# Designing a minibinder for a DUF4913 domain-containing protein from Micrococcaceae

Target sequence: MSETAGETPELSEQDLIDNFVDWVEAFIHDIEAVTDDENTRYWCPQWWNHPEAVTRLRALYEEYVRAEDENTLSGWYIYHWDVHAKTLFSPTGPFELCRDRHHFFNRQDTYTPRLVTEAVPNGWAP

Starting binder: QEESEEERRRRQVRMARVFRILAYRAKQADREEFEALVERYARQFPPEDQERIAREAEAIYEAAR

All structures and effects on binding here are computed rather than measured, and reflect how a structure prediction model judges each interface.

## The first helix and its neighbours

Design 1. What does p.Arg25Glu, in the binder's first helix, do?

Result: Predicted binding is far weaker, and the starting binder remains the template for further replacements. Arg25 forms a salt bridge with target Asp22, whereas the variant has no reliable placement. A carboxylate here would probably be repelled by target Asp22 and Glu25.

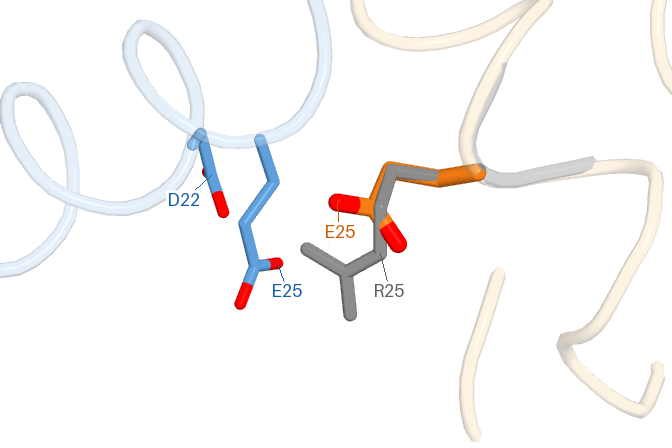
Binder p.Arg25Glu, laid onto the earlier pose beside target Asp22 and Glu25, with the old side chain gray, the new one orange and target residues blue. In every panel, a dashed line is a polar contact in that particular model; the text follows the consensus of the predictions, so the two can differ.

Design 2. What about p.Arg25Lys at the same position?

Result: Predicted affinity rises, and this becomes the template. Lysine keeps the salt bridge to target Asp22, packs against it and also pairs with target Glu25. Positive charge appears to suit this spot, and lysine's slimmer tip may reach both acids more easily.

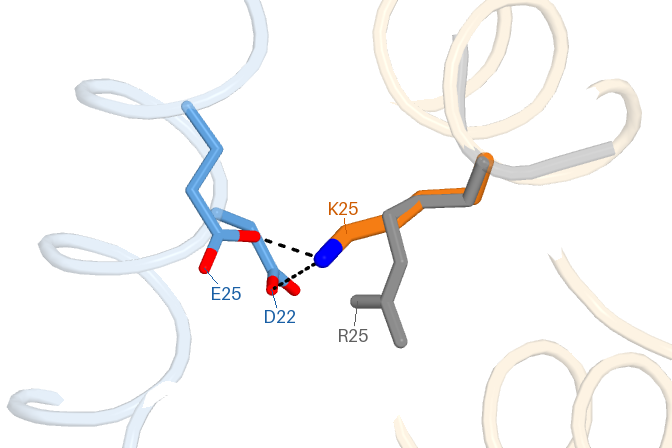
Binder p.Arg25Lys beside target Asp22 and Glu25, with the old binder laid onto the new pose.

Design 3. How does p.Lys27Glu in the first helix fare with p.Arg40Lys, p.Tyr41Ala and p.Arg43Met in the second?

Result: The set is predicted to impair binding severely and is dropped. In the template, Lys27 only grazes target His29, but Arg40 engages target Asp18, Asn19 and Asp22, Tyr41 hydrogen-bonds to Asp22, and Arg43 pairs with Asp15. The variant cannot be placed with confidence, plausibly because this polar network is disrupted.

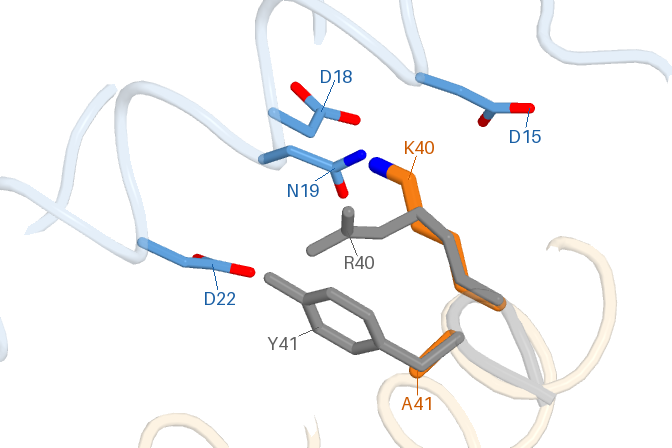
Binder p.Arg40Lys and p.Tyr41Ala, laid onto the earlier pose near target Asp15, Asp18, Asn19 and Asp22.

Design 4. What follows from p.Ile21Val in the first helix?

Result: This is a poorer predicted binder, so Ile21 stays. Both side chains pack against target Asp22, and binder Arg17 and Tyr41 even gain packing on target Val65 and Asn19, respectively. The contacts do not explain the decline, though valine, one carbon smaller, may fill the space less well.

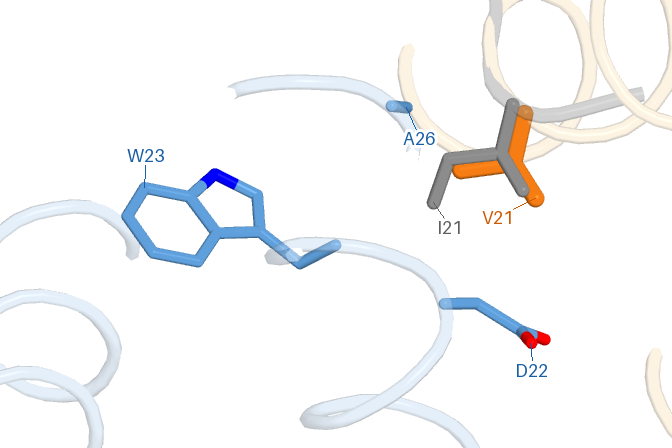
Binder p.Ile21Val near target Asp22, Trp23 and Ala26.

Design 5. What happens when p.Arg17Tyr in the first helix joins p.Leu37Arg, p.Arg40Lys and p.Tyr41His in the second?

Result: Predicted affinity falls sharply, and the template stands. No dependable pose emerges. Tyrosine cannot reproduce Arg17's salt bridge to target Glu68, while Arg40 and Tyr41, both partners of target Asp22, change too. Leu37 has only marginal contact with Asp22. The blame cannot be divided among these replacements.

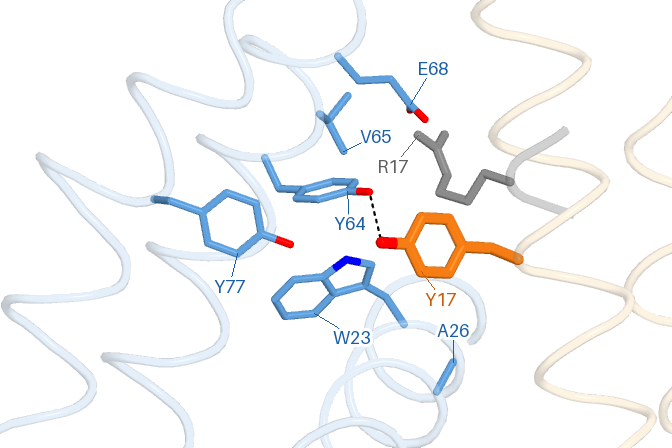
Binder p.Arg17Tyr among target Trp23, Ala26, Tyr64, Val65, Glu68 and Tyr77.

## The rim and the loops

Design 6. What comes of p.Arg10Ile, p.Val13Ala and p.Gln28Arg in the first helix, plus p.Pro47Glu in a loop?

Result: The combination is predicted to improve binding and becomes the template. Ile10 packs on target Asp69 as arginine did, and Ala13 retains only a trace of valine's contact with target Glu68. Arg28 newly brushes target His29, while position 47 has no lasting contact before or after.

Binder Arg9 gains packing on target Asn71, and binder Arg17 on target Tyr64. A smaller residue at 13 may let the helix settle closer, but no replacement can be credited alone.

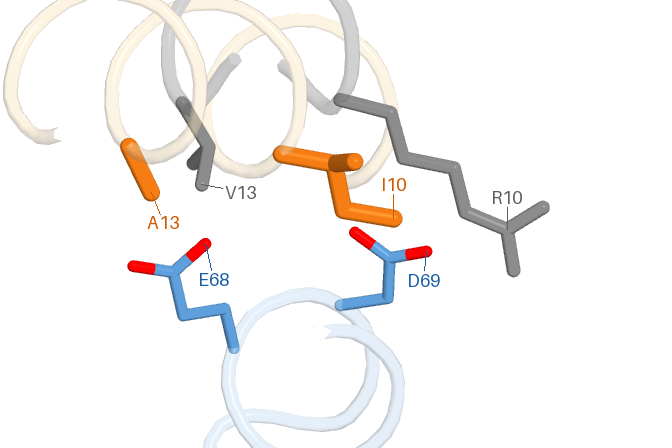
Binder p.Arg10Ile and p.Val13Ala near target Glu68 and Asp69.

Design 7. Does p.Asp30Thr, in the loop after the first helix, matter?

Result: It is predicted to be harmless, with about the same binding, and is not adopted. Neither side chain touches the target steadily, which probably explains why removing this negative charge makes so little difference.

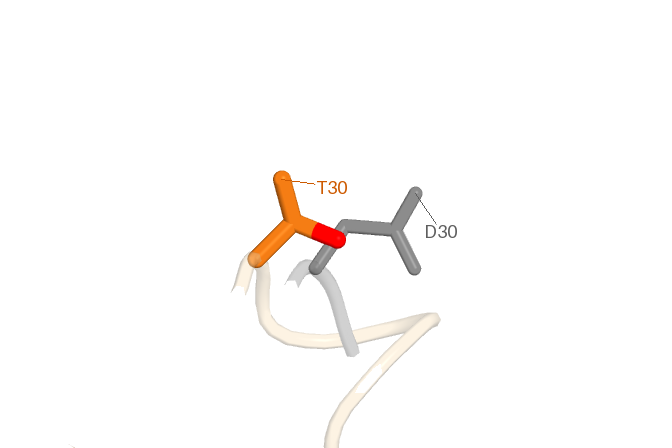
Binder p.Asp30Thr, with no target residue close enough to draw.

## The two helices facing the target

Design 8. What is the effect of p.Arg17Gln and p.Ile21Leu in the first helix with p.Arg40Ser and p.Arg43His in the second?

Result: Predicted binding is much weaker, so the template is unchanged. The variant's position on the target is uncertain. Neutral glutamine and serine cannot form the salt bridges from Arg17 to target Glu68 and from Arg40 to target Asp22, a likely cost. Leucine also reshapes the side chain resting on Asp22, while Arg43 only skims target Pro9 in this template.

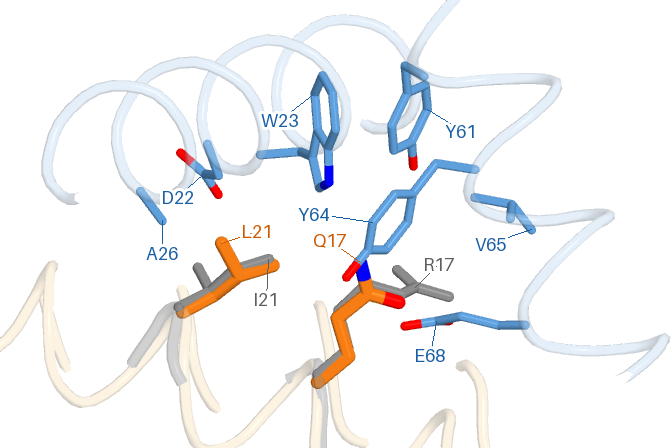
Binder p.Arg17Gln and p.Ile21Leu, laid onto the earlier pose near target Asp22, Trp23, Tyr64 and Glu68.

Design 9. How does reverting p.Arg28Gln work alongside p.Arg40Ile, p.Tyr41Thr and p.Gln44Met in the second helix?

Result: Together they are predicted to be very harmful and are discarded. No trustworthy pose is found. Isoleucine cannot supply Arg40's polar bonds to target Asn19 and Asp22, and threonine lacks Tyr41's reach. These changes seem likelier causes than disturbing Arg28's faint contact with target His29 or Gln44's packing on target Leu11.

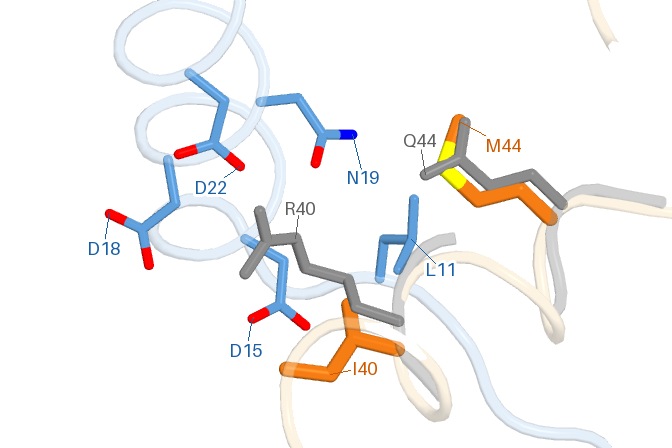
Binder p.Arg40Ile and p.Gln44Met, laid onto the earlier pose near target Leu11, Asp15, Asp18, Asn19 and Asp22.

Design 10. What does p.Tyr41Lys do by itself in the second helix?

Result: Predicted affinity falls, and Tyr41 stays. Tyrosine packs on target Asn19 and Asp22 and hydrogen-bonds to Asp22. Lysine still packs on Asp22, forms a salt bridge with it and hydrogen-bonds to Asn19, while binder Pro46 gains contact with target Glu7 and Thr8.

However, binder Arg9, Arg17 and Arg40 lose packing on target Asn71, Tyr64 and Asp18, respectively. The ring may help seat the whole binder in a way that an added charge pair cannot.

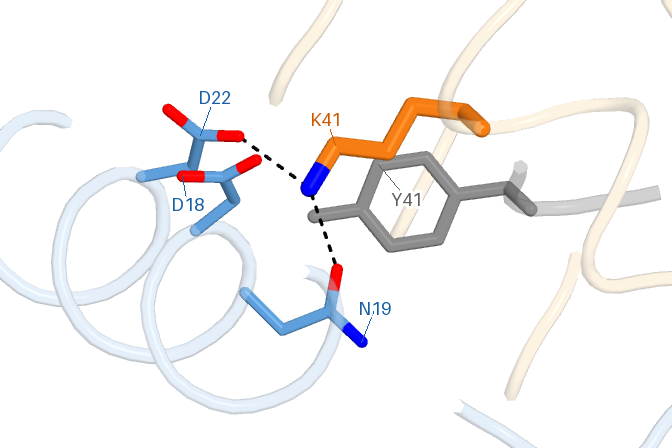
Binder p.Tyr41Lys near target Asp18, Asn19 and Asp22.

Design 11. What follows from p.Ile10Tyr, p.Ala13Asn, p.Arg20Tyr and p.Tyr24Gly, all in the first helix?

Result: This is a far poorer predicted binder and is set aside. It has no convincing placement. Glycine removes the ring that lies across target Glu25, Ala26 and His29, and it also tends to destabilize helices. That is a plausible cause, although Ile10's packing on target Asp69 and the light contacts of Ala13 with target Glu68 and Arg20 with target Tyr64 may also suffer.

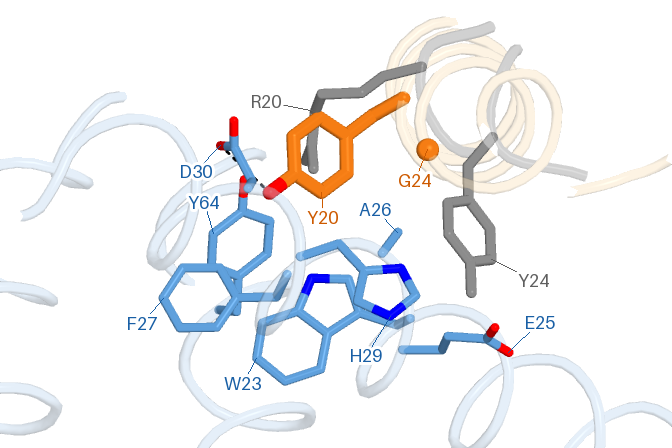
Binder p.Arg20Tyr and p.Tyr24Gly near target Glu25, Ala26, Phe27, His29, Asp30 and Tyr64.

## The interface and its surroundings

Design 12. What happens with p.Phe19Tyr and p.Lys27Glu in the first helix, p.Glu48Asn in a loop and p.Arg52Glu in the third helix?

Result: Predicted binding is stronger, making this the template. None of these positions contacts the target steadily, before or after, yet binder Tyr24 gains a hydrogen bond to target Thr117. The benefit may be indirect, through the binder's shape or stability. Because p.Lys27Glu also appears in design 3, it seems an unlikely sole cause of that decline.

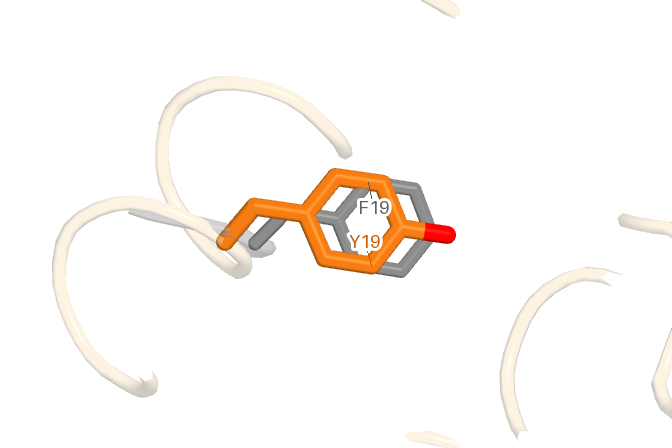
Binder p.Phe19Tyr, with no target residue near enough to draw.

Design 13. How does p.Arg14Thr in the first helix combine with p.Leu37Arg, p.Arg40Gln and p.Tyr41Val in the second?

Result: The set is predicted to impair binding greatly and is not kept. The binder shifts, and positions 40 and 41 lose their hold around target Asp22. Arg14's salt bridge to target Asp69 gives way to slight contact between Thr14 and target Ser74.

Arg37 pairs with target Glu68, whereas leucine grazed Asp22, but this apparently cannot compensate. Binder Arg9 also loses its hydrogen bonds to the backbone of target Glu68 and Asp69, and binder Tyr24 leaves target His29.

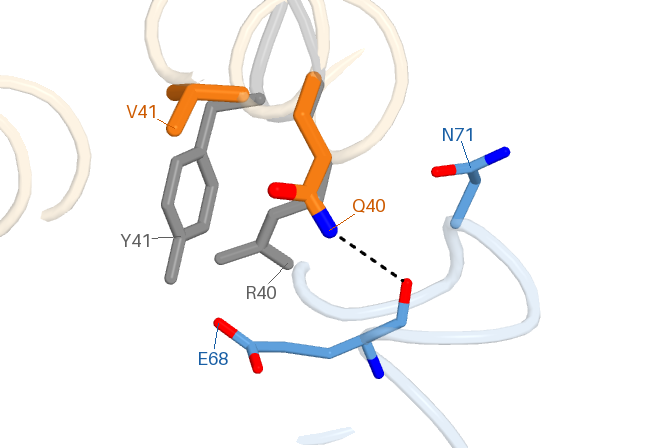
Binder p.Arg40Gln and p.Tyr41Val with target Glu68 and Asn71, the old binder laid onto the new pose.

Design 14. What does p.Tyr41Glu do alone in the second helix?

Result: Predicted affinity drops steeply, and the template holds. Tyrosine's packing and hydrogen bond to target Asp22 are exchanged for a negative charge close to that acid. Binder Arg40 gains packing on target Asp15, but binder Arg20 loses its salt bridge to target Asp30, Tyr24 its bond to target Thr117, and Lys25 its packing on Asp22. Repulsion probably compounds the loss of the ring, consistent with lysine's milder effect.

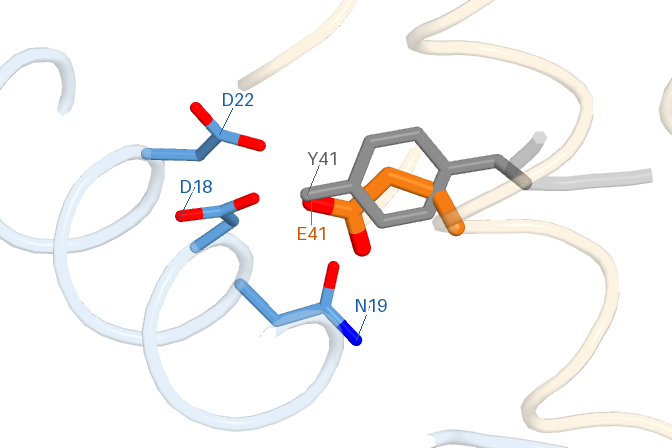
Binder p.Tyr41Glu near target Asp18, Asn19 and Asp22.

Design 15. What comes of p.Ile10Tyr and p.Arg14Tyr in the first helix with p.Arg43Ser and p.Gln44Asn in the second?

Result: The group is predicted to be strongly harmful and is left behind. Its pose is unresolved. The arginines that pair with target Asp69 and Asp15 are gone, which may loosen both ends of the interface. Asparagine may also fall short of Gln44's partners, target Leu11 and Asn19, and a bulky ring replaces Ile10 against Asp69.

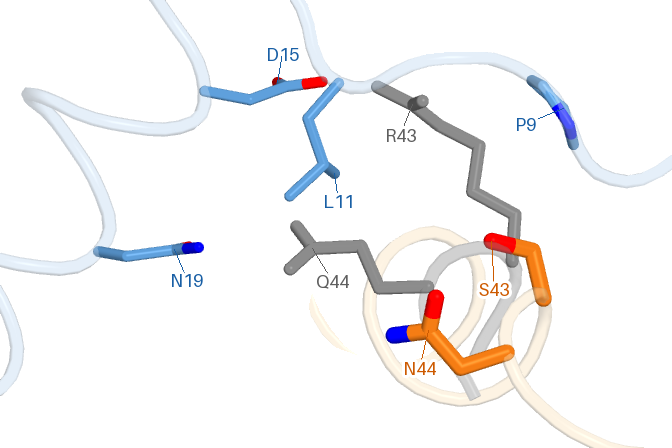
Binder p.Gln44Asn and p.Arg43Ser, laid onto the earlier pose near target Pro9, Leu11, Asp15 and Asn19.

Design 16. What is the effect of p.Arg17Asn, p.Arg20His and p.Ile21Leu in the first helix with p.Arg43Gln in the second?

Result: Predicted binding is far weaker, and the template stays. The variant cannot be positioned reliably. Arg17, Arg20 and Arg43 pair with target Glu68, Asp30 and Asp15, respectively, and their shorter, largely uncharged successors probably cannot. Leucine may also disturb Ile21's fit against target Asp22 and Trp23.

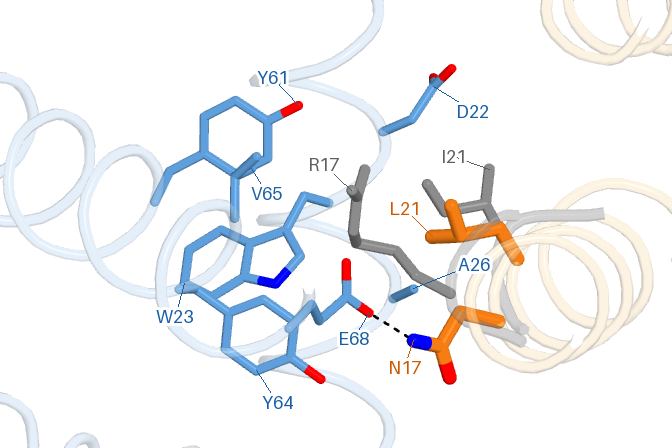
Binder p.Arg17Asn and p.Ile21Leu near target Asp22, Trp23, Tyr64 and Glu68.

## What this target wants from a binder

Design 12, which carries forward the replacements from designs 2 and 6, is the best overall. It is a far better predicted binder than the start, with a confidently modelled interface.

Final binder: QEESEEERRIRQARMARVYRILAYKAERADREEFEALVERYARQFPENDQEEIAREAEAIYEAAR

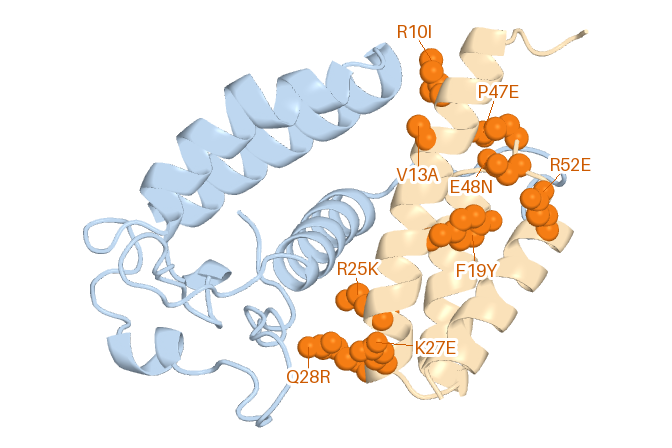
The whole final complex, with the target pale blue, the binder pale orange and side chains that differ from the start as orange spheres.

The predictions favor long, positively charged side chains facing this acidic surface. Binder Lys25 pairs with target Asp22 and Glu25, and binder Arg40 also meets Asp22. Binder Arg14, Arg17, Arg20 and Arg43 pair with target Asp69, Glu68, Asp30 and Asp15, respectively. These arginines are only ever replaced in groups, so their individual importance is inferred.

Shape and hydrogen bonding also appear to matter. Binder Tyr41 is preferred to either charge tested beside target Asp22, and Ile21 to the smaller valine. Binder Tyr24 covers target Glu25, Ala26 and His29 and bonds to Thr117. At the edges, binder Arg9 holds the backbone of target Glu68 and Asp69, Ile10 packs on Asp69, and Gln44 reaches target Leu11 and Asn19.

The predictions argue against acidic residues at binder positions 25 and 41, shrinking position 21, and replacing several interface side chains together. They favor preserving the network around target Asp22 and leaving further variation to the rim and to positions without target contacts.